# Antibody variants against fungal ergosterol biosynthetic protein 28

The target was fungal ergosterol biosynthetic protein 28: MVLSSSWIPDDGLLPKWLLFVSVLSIFNTAQAYARPLALTRRVYNQAAHEVTPLTSRMFGCWTLVSAVVRLYAAYHIRNPVVFGLLAWTFGIAWVHYFTELFVFRSARLLGPALSPVIVATTSLVWMYSTADYYIGAKAFL

The starting Fv, with heavy (HC) and light (LC) chains each numbered sequentially, was: VH: QVQLVQSGAEVKKPGASVKVSCKAFGYTFTDYYMHWVRQAPGQGLEWVGWINPNSGETRYAQKFQGRVTMTRDTSISTAYMELSRLRSDDTAVYYCARALEQSPDAFDSWGQGTMVTVSS VL: DIQMTQSPSSVSASVGDRVTIACQASQYDEYDVNWYQQRPGKAPQLLIYADDKLASGVPSRFSGSGSGTDFTLTINSLQPEDFATYYCQQEYYNTTTFGGGTKLEIK

This is the structural model for those sequences.
């Protein structure tokens, strides 16, 4: 019997991680709309007065787009184009949080904004280490 | 453990200026917004403004715009509020207050207050 | 700017009573409301932040609620130490505003 109704990807641990991160990001988007200031002022805690309800919803939209890409990648991990898009979502997040921590200094170095840098770095290293297994040693486009 | 210690009471004549200090203890001074709030005798609380001690950025209530200057010295963890062209209705207790990290307008630690009396 | 109308201006109640203090913002702005207690001769103390979150060390008999323009502070079982003046505070972009205060008197 072929069970195509499995909701949990079974092609290694990386797709399971992507599903987990996607669900958390969707929850963060919901939180950004329900309580606009609660999450984002903690993240950008050195510029909290620049965080408005509108900027919080825009943050939520960005994290939702990232979550959607990562969610699709969890079920299409062996597609090189999708794998490349997945890498872009973590790369963009890494650049954003790194620049807000070290260049614009809108977030405290040892605060909640460090966690996304760690997650993005870990995810990119994991993808690099497993790229040959999933898509072979090819250039991304 | 968090403590804000303010300078002593002051008596001034109309037209003078006053500068109140607020020294912070028990936390990293530059990580939290500092606010100033005043209370005239028998009256409610009135917000004066805030300073971000890290950047030096300030914002003042419109009522005080042009008369108040907020500064800080990060080397001694001290915030200052200077109010110029004093009037008798500026007689009040002036508080400094530290905001929460996650809520920059919620004041979880307050100084003891500094009475400023303006008498003609 | 947003105006905060706090009511009642004073209230008398007995120990053990349930007391509700209201604040109304002049317009909806999606920002938070905070609550403070000020005992006579003392600096204010934070009770509630972000509409409904208890500050550290605040007894659970205090609660905040509200949405839109209408916010309330509730004291479920009034204690003798709760005799004080209570202030609401509306947050706004780069500024903030206090309500006029409510003096709670113990009968």
């Amino acid at each position: 019997m072929v069970l195509s109704s499995s909701w949990i990807p079974d092609d290694g641990l990386l797709p399971k991680w992507l599903l987990f991160v996607s669900v958390l990001s969707i929850f963060n988007t919901a939180q950004a709309y329900a309580r606009p200031l609660a999450l984002t002022r903690r993240v950008y805690n050195q510029a909290a007065h620049e965080v408005t309800p509108l900027t919080s919803r825009m943050f939520g939209c960005w994290t939702l787009v990232s979550a959607v890409v990562r969610l699709y990648a969890a079920y299409h991990i062996r597609n090189p184009v999708v794998f490349g898009l997945l890498a872009w979502t973590f790369g963009i997040a890494w650049v954003h949080y790194f620049t807000e921590l070290f260049v614009f200094r809108s977030a405290r170095l040892l605060g909640p904004a460090l966690s996304p840098v760690i997650v993005a770095t870990t995810s990119l290293v994991w993808m690099y280490s497993t790229a040959d297994y999933y898509i072979g040693a090819k250039a991304f486009l | 453990q968090v403590q804000l210690v303010q300078s002593g009471a002051e008596v001034k004549k109309p037209g003078a200026s006053v500068k109140v200090s607020c020294k912070a203890f028990g936390y990293t001074f530059t990580d939290y917004y500092m606010h100033w709030v005043r209370q005239a005798p028998g009256q409610g609380l009135e917000w004066v403004g805030w300073i971000n001690p890290n950047s030096g950025e300030t914002r003042y209530a419109q009522k005080f715009q042009g008369r108040v200057t907020m500064t800080r010295d990060t080397s001694i963890s001290t915030a200052y509020m200077e109010l110029s062209r004093l009037r008798s209705d500026d007689t009040a207790v002036y508080y400094c207050a530290r905001a929460l990290e996650q809520s920059p307008d919620a004041f979880d630690s307050w100084g003891q207050g500094t009475m400023v009396t303006v008498s003609s | 700017d947003i105006q905060m109308t706090q009511s009642p201006s004073s209230v008398s109640a007995s120990v053990g009573d349930r007391v509700t203090i209201a604040c109304q913002a002049s317009q909806y702005d999606e920002y938070d409301v905070n609550w403070y207690q000020q005992r006579p001769g003392k600096a204010p103390q934070l009770l509630i932040y972000a509409d409904d979150k208890l500050a550290s060390g605040v007894p659970s008999r205090f609660s905040g609620s509200g949405s839109g323009t209408d916010f309330t502070l509730t004291i479920n079982s009034l204690q003798p130490e709760d005799f004080a003046t209570y202030y609401c505070q509306q947050e706004y972009y780069n500024t903030t505003t206090f309500g006029g205060g409510t003096k709670l008197e113990i009968k």

All structures and binding changes here were computed from predicted interfaces rather than measured.

Variant 1. With LC Y31L, the modelled interface deteriorated relative to the starting template. In CDR-L1, LC Tyr31 had rested against target Leu37 and Pro53, and leucine reached both as well. The contacts alone did not explain the loss, though a broad ring may cover this nonpolar patch better than a branched side chain.

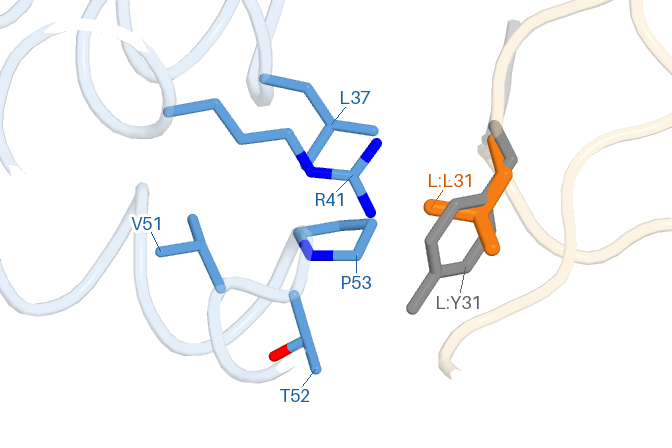
LC Y31L near target Leu37 and Pro53, with the old side chain in gray, the new one in orange and target residues in blue. The close-ups each come from a single predicted structure, whose polar contacts are dashed; only those that persist from model to model count as bonds in the text.

Variant 2. LC Y93F left the modelled interface about level with the template. Phenylalanine lay against target Thr52 as the CDR-L3 tyrosine had, which suggested that the hydroxyl contributed little. HC Tyr33 picked up a hydrogen bond to the backbone of target His49 without evident benefit, and the change was not kept.

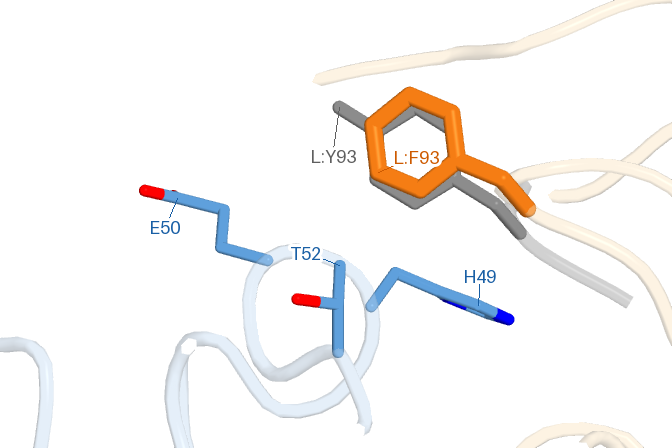
LC Y93F beside target His49, Glu50 and Thr52.

Variant 3. HC Q102G improved the modelled interface and became the template. The CDR-H3 glutamine had packed against target Arg42, whereas glycine only grazed target Leu37, Arg41 and Arg42. No added contact accounted for the gain. Removing the side chain may have relieved crowding or let the loop settle more comfortably.

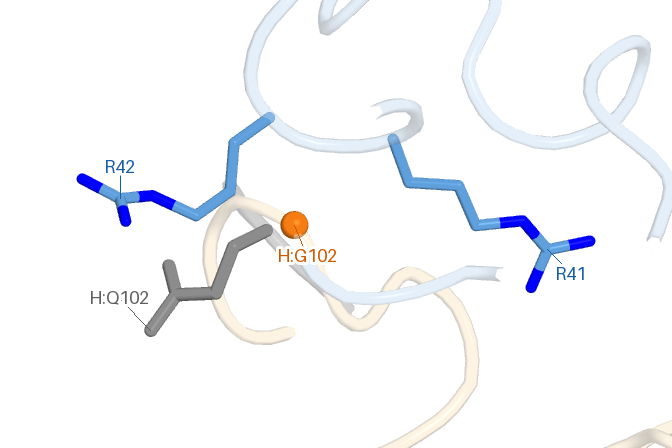
HC Q102G next to target Arg41 and Arg42.

Variant 4. HC Y33R made the modelled interface deteriorate sharply. In the template, this CDR-H1 tyrosine leaned on target His49 and hydrogen-bonded to the backbone of target Ala48. The variant could not be placed reliably, so its contacts were unknown. A long, positive side chain was plausibly a poor match for a site already rich in arginine.

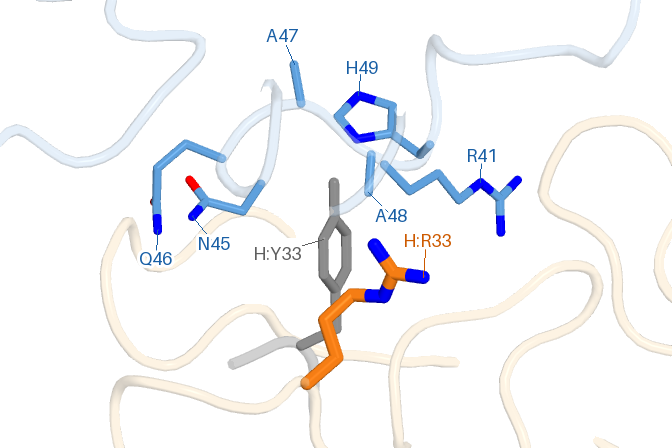
HC Y33R with target Arg41 and the stretch from Asn45 to His49.

Variant 5. A large deterioration of the modelled interface followed LC Y31Q. Glutamine still touched target Leu37 but no longer met Pro53, and the backbone of LC Ala50 lost its hydrogen bond to target Arg35. Aromatic rings pack well against proline, and a flexible polar amide probably could not supply that surface.

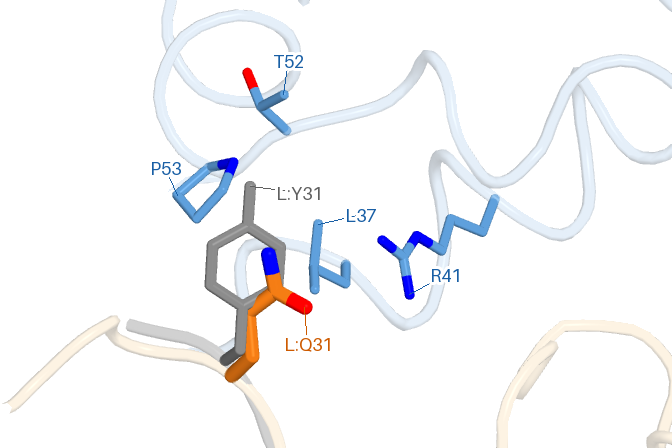
LC Y31Q among target Leu37, Arg41, Thr52 and Pro53.

Variant 6. HC N52D, HC E101D and HC P104Y were made together, and the modelled interface deteriorated. In CDR-H2, HC Asp52 lost the asparagine's hydrogen bond to the backbone of target Gln46. In CDR-H3, HC Asp101 kept the salt bridge to target Arg108 but not the bond to Asn45, while HC Tyr104 retained target Arg41 and His49 but left Ala48. Nearby, HC Asn54 came off target Gln46, and target His49 exchanged HC Asp105 for HC Tyr33 and HC Glu57 as hydrogen-bond partners. This variant alone could not assign the blame, and the template stayed.

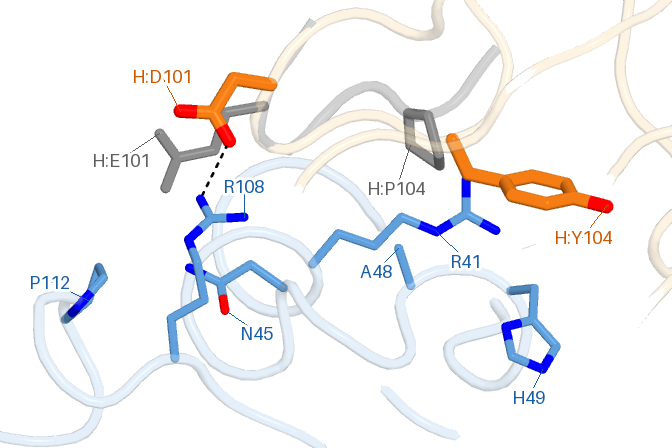
HC P104Y and HC E101D with target Arg41, Asn45, Ala48, His49 and Arg108.

Variant 7. The modelled interface deteriorated with HC D105Q. The CDR-H3 aspartate had touched and hydrogen-bonded to target His49, whereas glutamine merely brushed target Arg41. HC Pro104 also lost its packing against that histidine. New bonds to it from HC Tyr33 and HC Glu57 apparently did not make up for the looser packing or the missing negative charge.

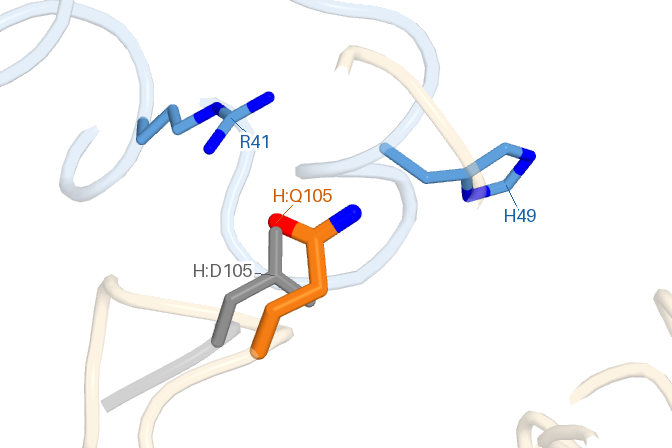
HC D105Q near target Arg41 and His49.

Variant 8. LC E30S caused the modelled interface to deteriorate. Serine preserved the CDR-L1 contact with target Pro53 but could not replace the glutamate's salt bridge to target Arg57. With no other contact altered, that charge pair was the likeliest explanation.

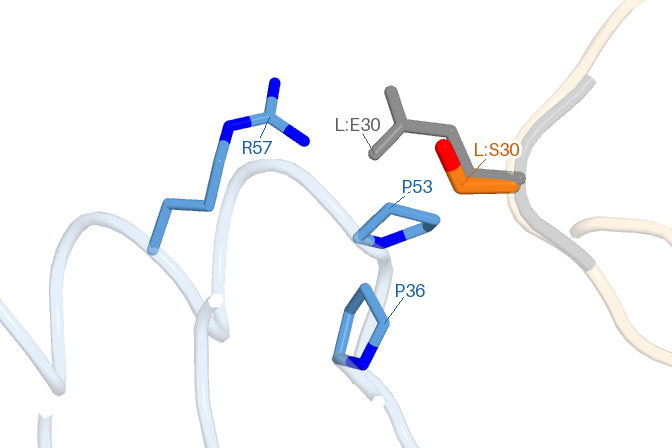
LC E30S alongside target Pro36, Pro53 and Arg57.

Variant 9. With HC E101D alone, the modelled interface improved, and the change joined HC Q102G in the template. The shorter acid held the salt bridge to target Arg108 while giving up the hydrogen bond to Asn45. Target His49 parted from HC Asp105, gaining hydrogen bonds from HC Tyr33 and HC Glu57 and packing from the latter. Aspartate may have allowed the heavy-chain loops to seat better. In hindsight, the trouble in variant 6 probably involved HC N52D, HC P104Y or both.

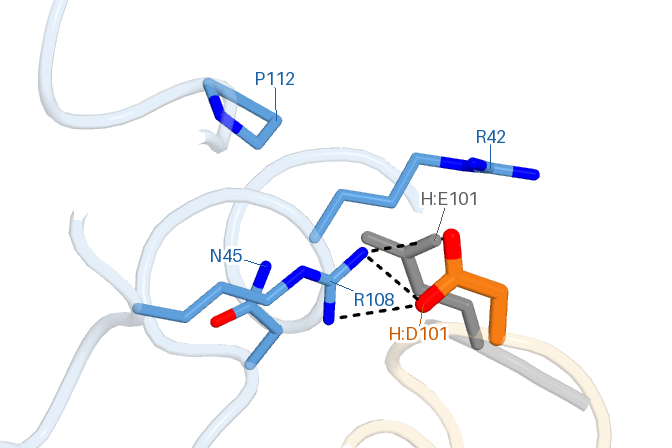
HC E101D with target Arg42, Asn45, Arg108 and Pro112.

Variant 10. LC N94S made no appreciable difference to the modelled interface and was not carried forward. Like the CDR-L3 asparagine, serine hydrogen-bonded to the backbone of target His49, although both this position and HC Glu57 stopped packing against the histidine. A small polar side chain seemed sufficient here.

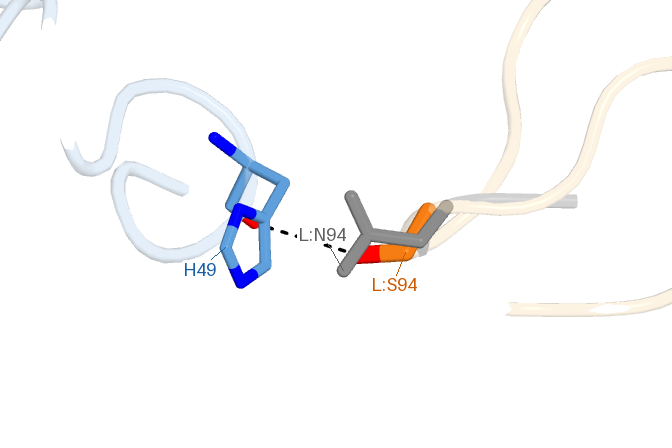
LC N94S beside target His49.

Variant 11. After LC Y31V, the modelled interface deteriorated severely. No dependable binding geometry emerged to compare with the tyrosine's contacts on target Leu37 and Pro53. Valine was probably too short to span them. Taken with leucine and glutamine, it suggested that neither hydrophobicity nor polarity could stand in for the large ring.

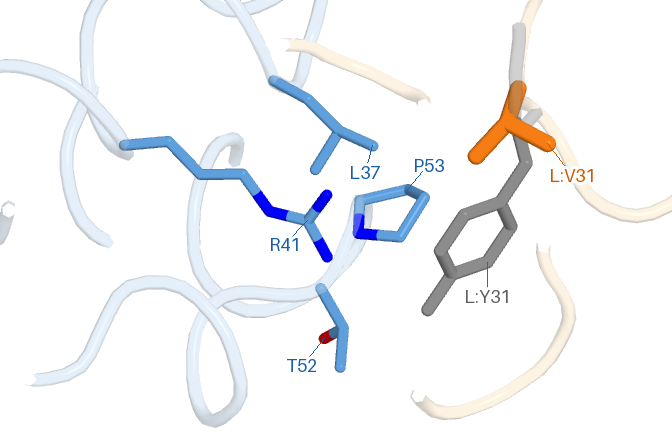
LC Y31V laid onto the template's pose, near target Leu37, Arg41, Thr52 and Pro53.

Variant 12. Combining HC Y33F, LC E30D and LC T96N led the modelled interface to deteriorate. HC Phe33 stayed against target His49 but lacked the tyrosine's hydrogen bonds to that side chain and to the backbone of target Ala48 and His49. Its packing on Ala48 went too, as did the bond from the HC Thr30 backbone to target Gln46. LC Asp30 still engaged target Pro53 and Arg57, and LC position 96 made no persistent contact in either form. The missing hydroxyl was a reasonable suspect, but it was not tested in isolation.

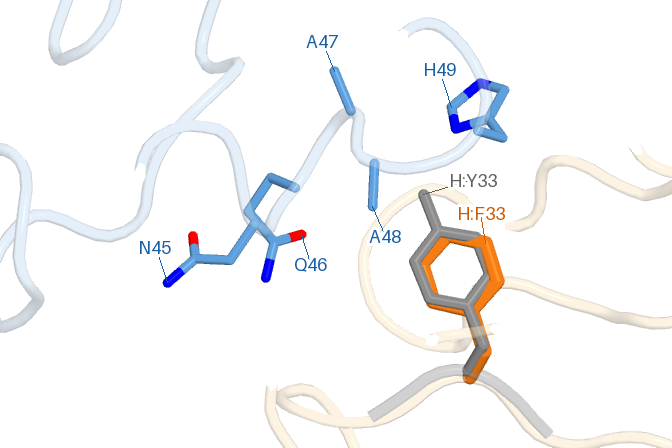
HC Y33F by the target segment from Asn45 to His49.

Variant 13. The modelled interface held roughly steady with HC Y33T, and the template kept its tyrosine. Threonine retained only the packing against target His49, while HC Thr30 lost its bond to target Gln46 and HC Glu57 let go of His49. New hydrogen bonds, from HC Asp31 to target Gln46 and from HC Asp105 to target His49, may have compensated. The ring thus seemed dispensable when neighbours could rearrange.

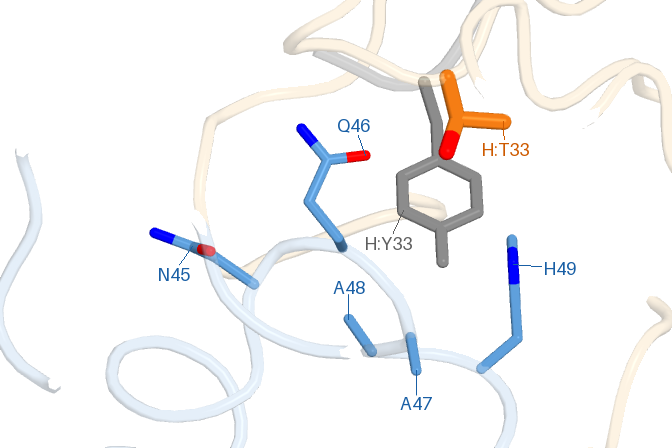
HC Y33T with target Gln46, Ala48 and His49.

Variant 14. When HC P104L, LC D29T and LC D32E were combined, the modelled interface improved, giving a new template. LC Asp32 had made no lasting contact, but the longer glutamate formed a salt bridge with target Arg35. HC Leu104 kept the proline's contact with target His49 and dropped those with Arg41 and Ala48. LC position 29 had no stable partner before or after. The added charge pair was an attractive explanation, although no single change could be credited.

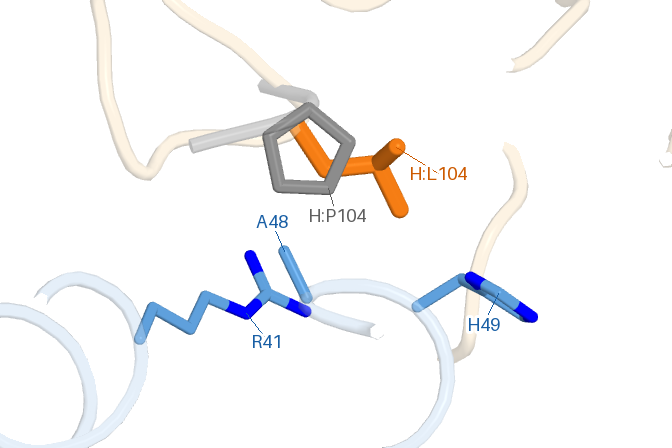
HC P104L near target Arg41, Ala48 and His49.

Variant 15. HC D101A, LC Y31Q and LC E91W together made the modelled interface deteriorate steeply, and they were not kept. The predicted complex was too uncertain to read. The changes removed the acids paired with target Arg108 and Arg41, along with the ring over target Leu37 and Pro53. Since LC Y31Q had been very damaging alone, the cost of losing either acid could not be separated out.

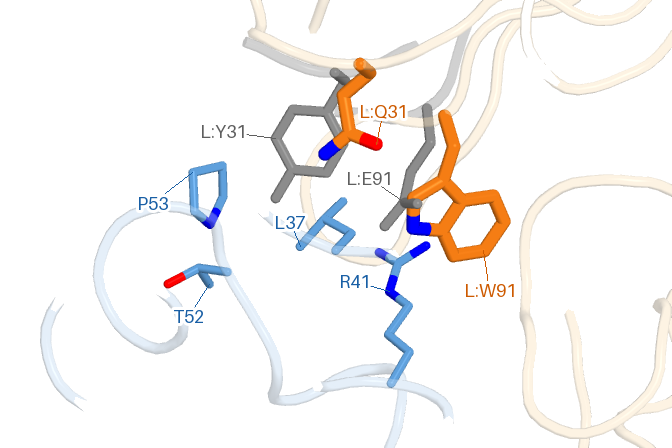
LC Y31Q and LC E91W among target Leu37, Arg41, Thr52 and Pro53.

The best design was variant 14, carrying HC E101D, HC Q102G, HC P104L, LC D29T and LC D32E. Its modelled interface was confidently placed and greatly improved over the start.

Its sequence was: VH: QVQLVQSGAEVKKPGASVKVSCKAFGYTFTDYYMHWVRQAPGQGLEWVGWINPNSGETRYAQKFQGRVTMTRDTSISTAYMELSRLRSDDTAVYYCARALDGSLDAFDSWGQGTMVTVSS VL: DIQMTQSPSSVSASVGDRVTIACQASQYTEYEVNWYQQRPGKAPQLLIYADDKLASGVPSRFSGSGSGTDFTLTINSLQPEDFATYYCQQEYYNTTTFGGGTKLEIK

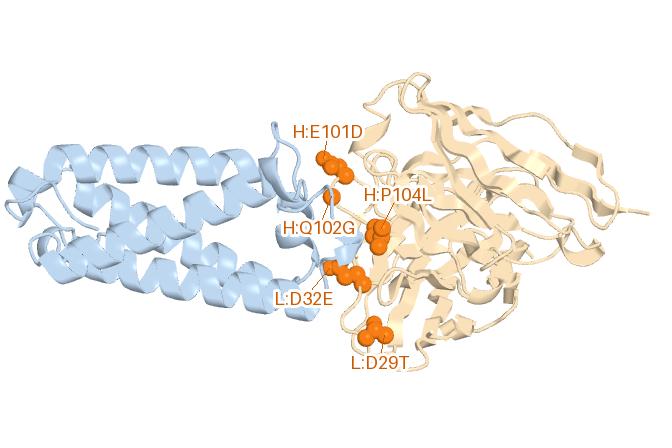
The whole final complex, with the target in pale blue, the binder in pale orange and side chains that differ from the start as orange spheres.

Overall, the predictions favored a binder that met the target's arginines with acids: HC Asp31 and HC Asp101 at Arg108, LC Glu30 at Arg57, LC Glu91 at Arg41, and LC Glu32 and LC Asp52 at Arg35. Length appeared to matter as well as charge, with aspartate preferred at HC 101 and glutamate reaching its partner from LC 32. They also favored tyrosine at LC 31 over target Leu37 and Pro53, and glycine at HC 102. Around target His49 they favored a mix of packing and hydrogen bonds, supplied by HC Tyr33, HC Trp50, HC Glu57, HC Leu104 and LC Asn94, while HC Asn52 and HC Asn54 bonded to target Gln46.

Threonine at HC 33, phenylalanine at LC 93 and serine at LC 94 were each tolerated. The predictions argued most strongly against smaller, nonaromatic residues at LC 31 and arginine at HC 33, and also against neutral replacements for the acids at LC 30 and HC 105.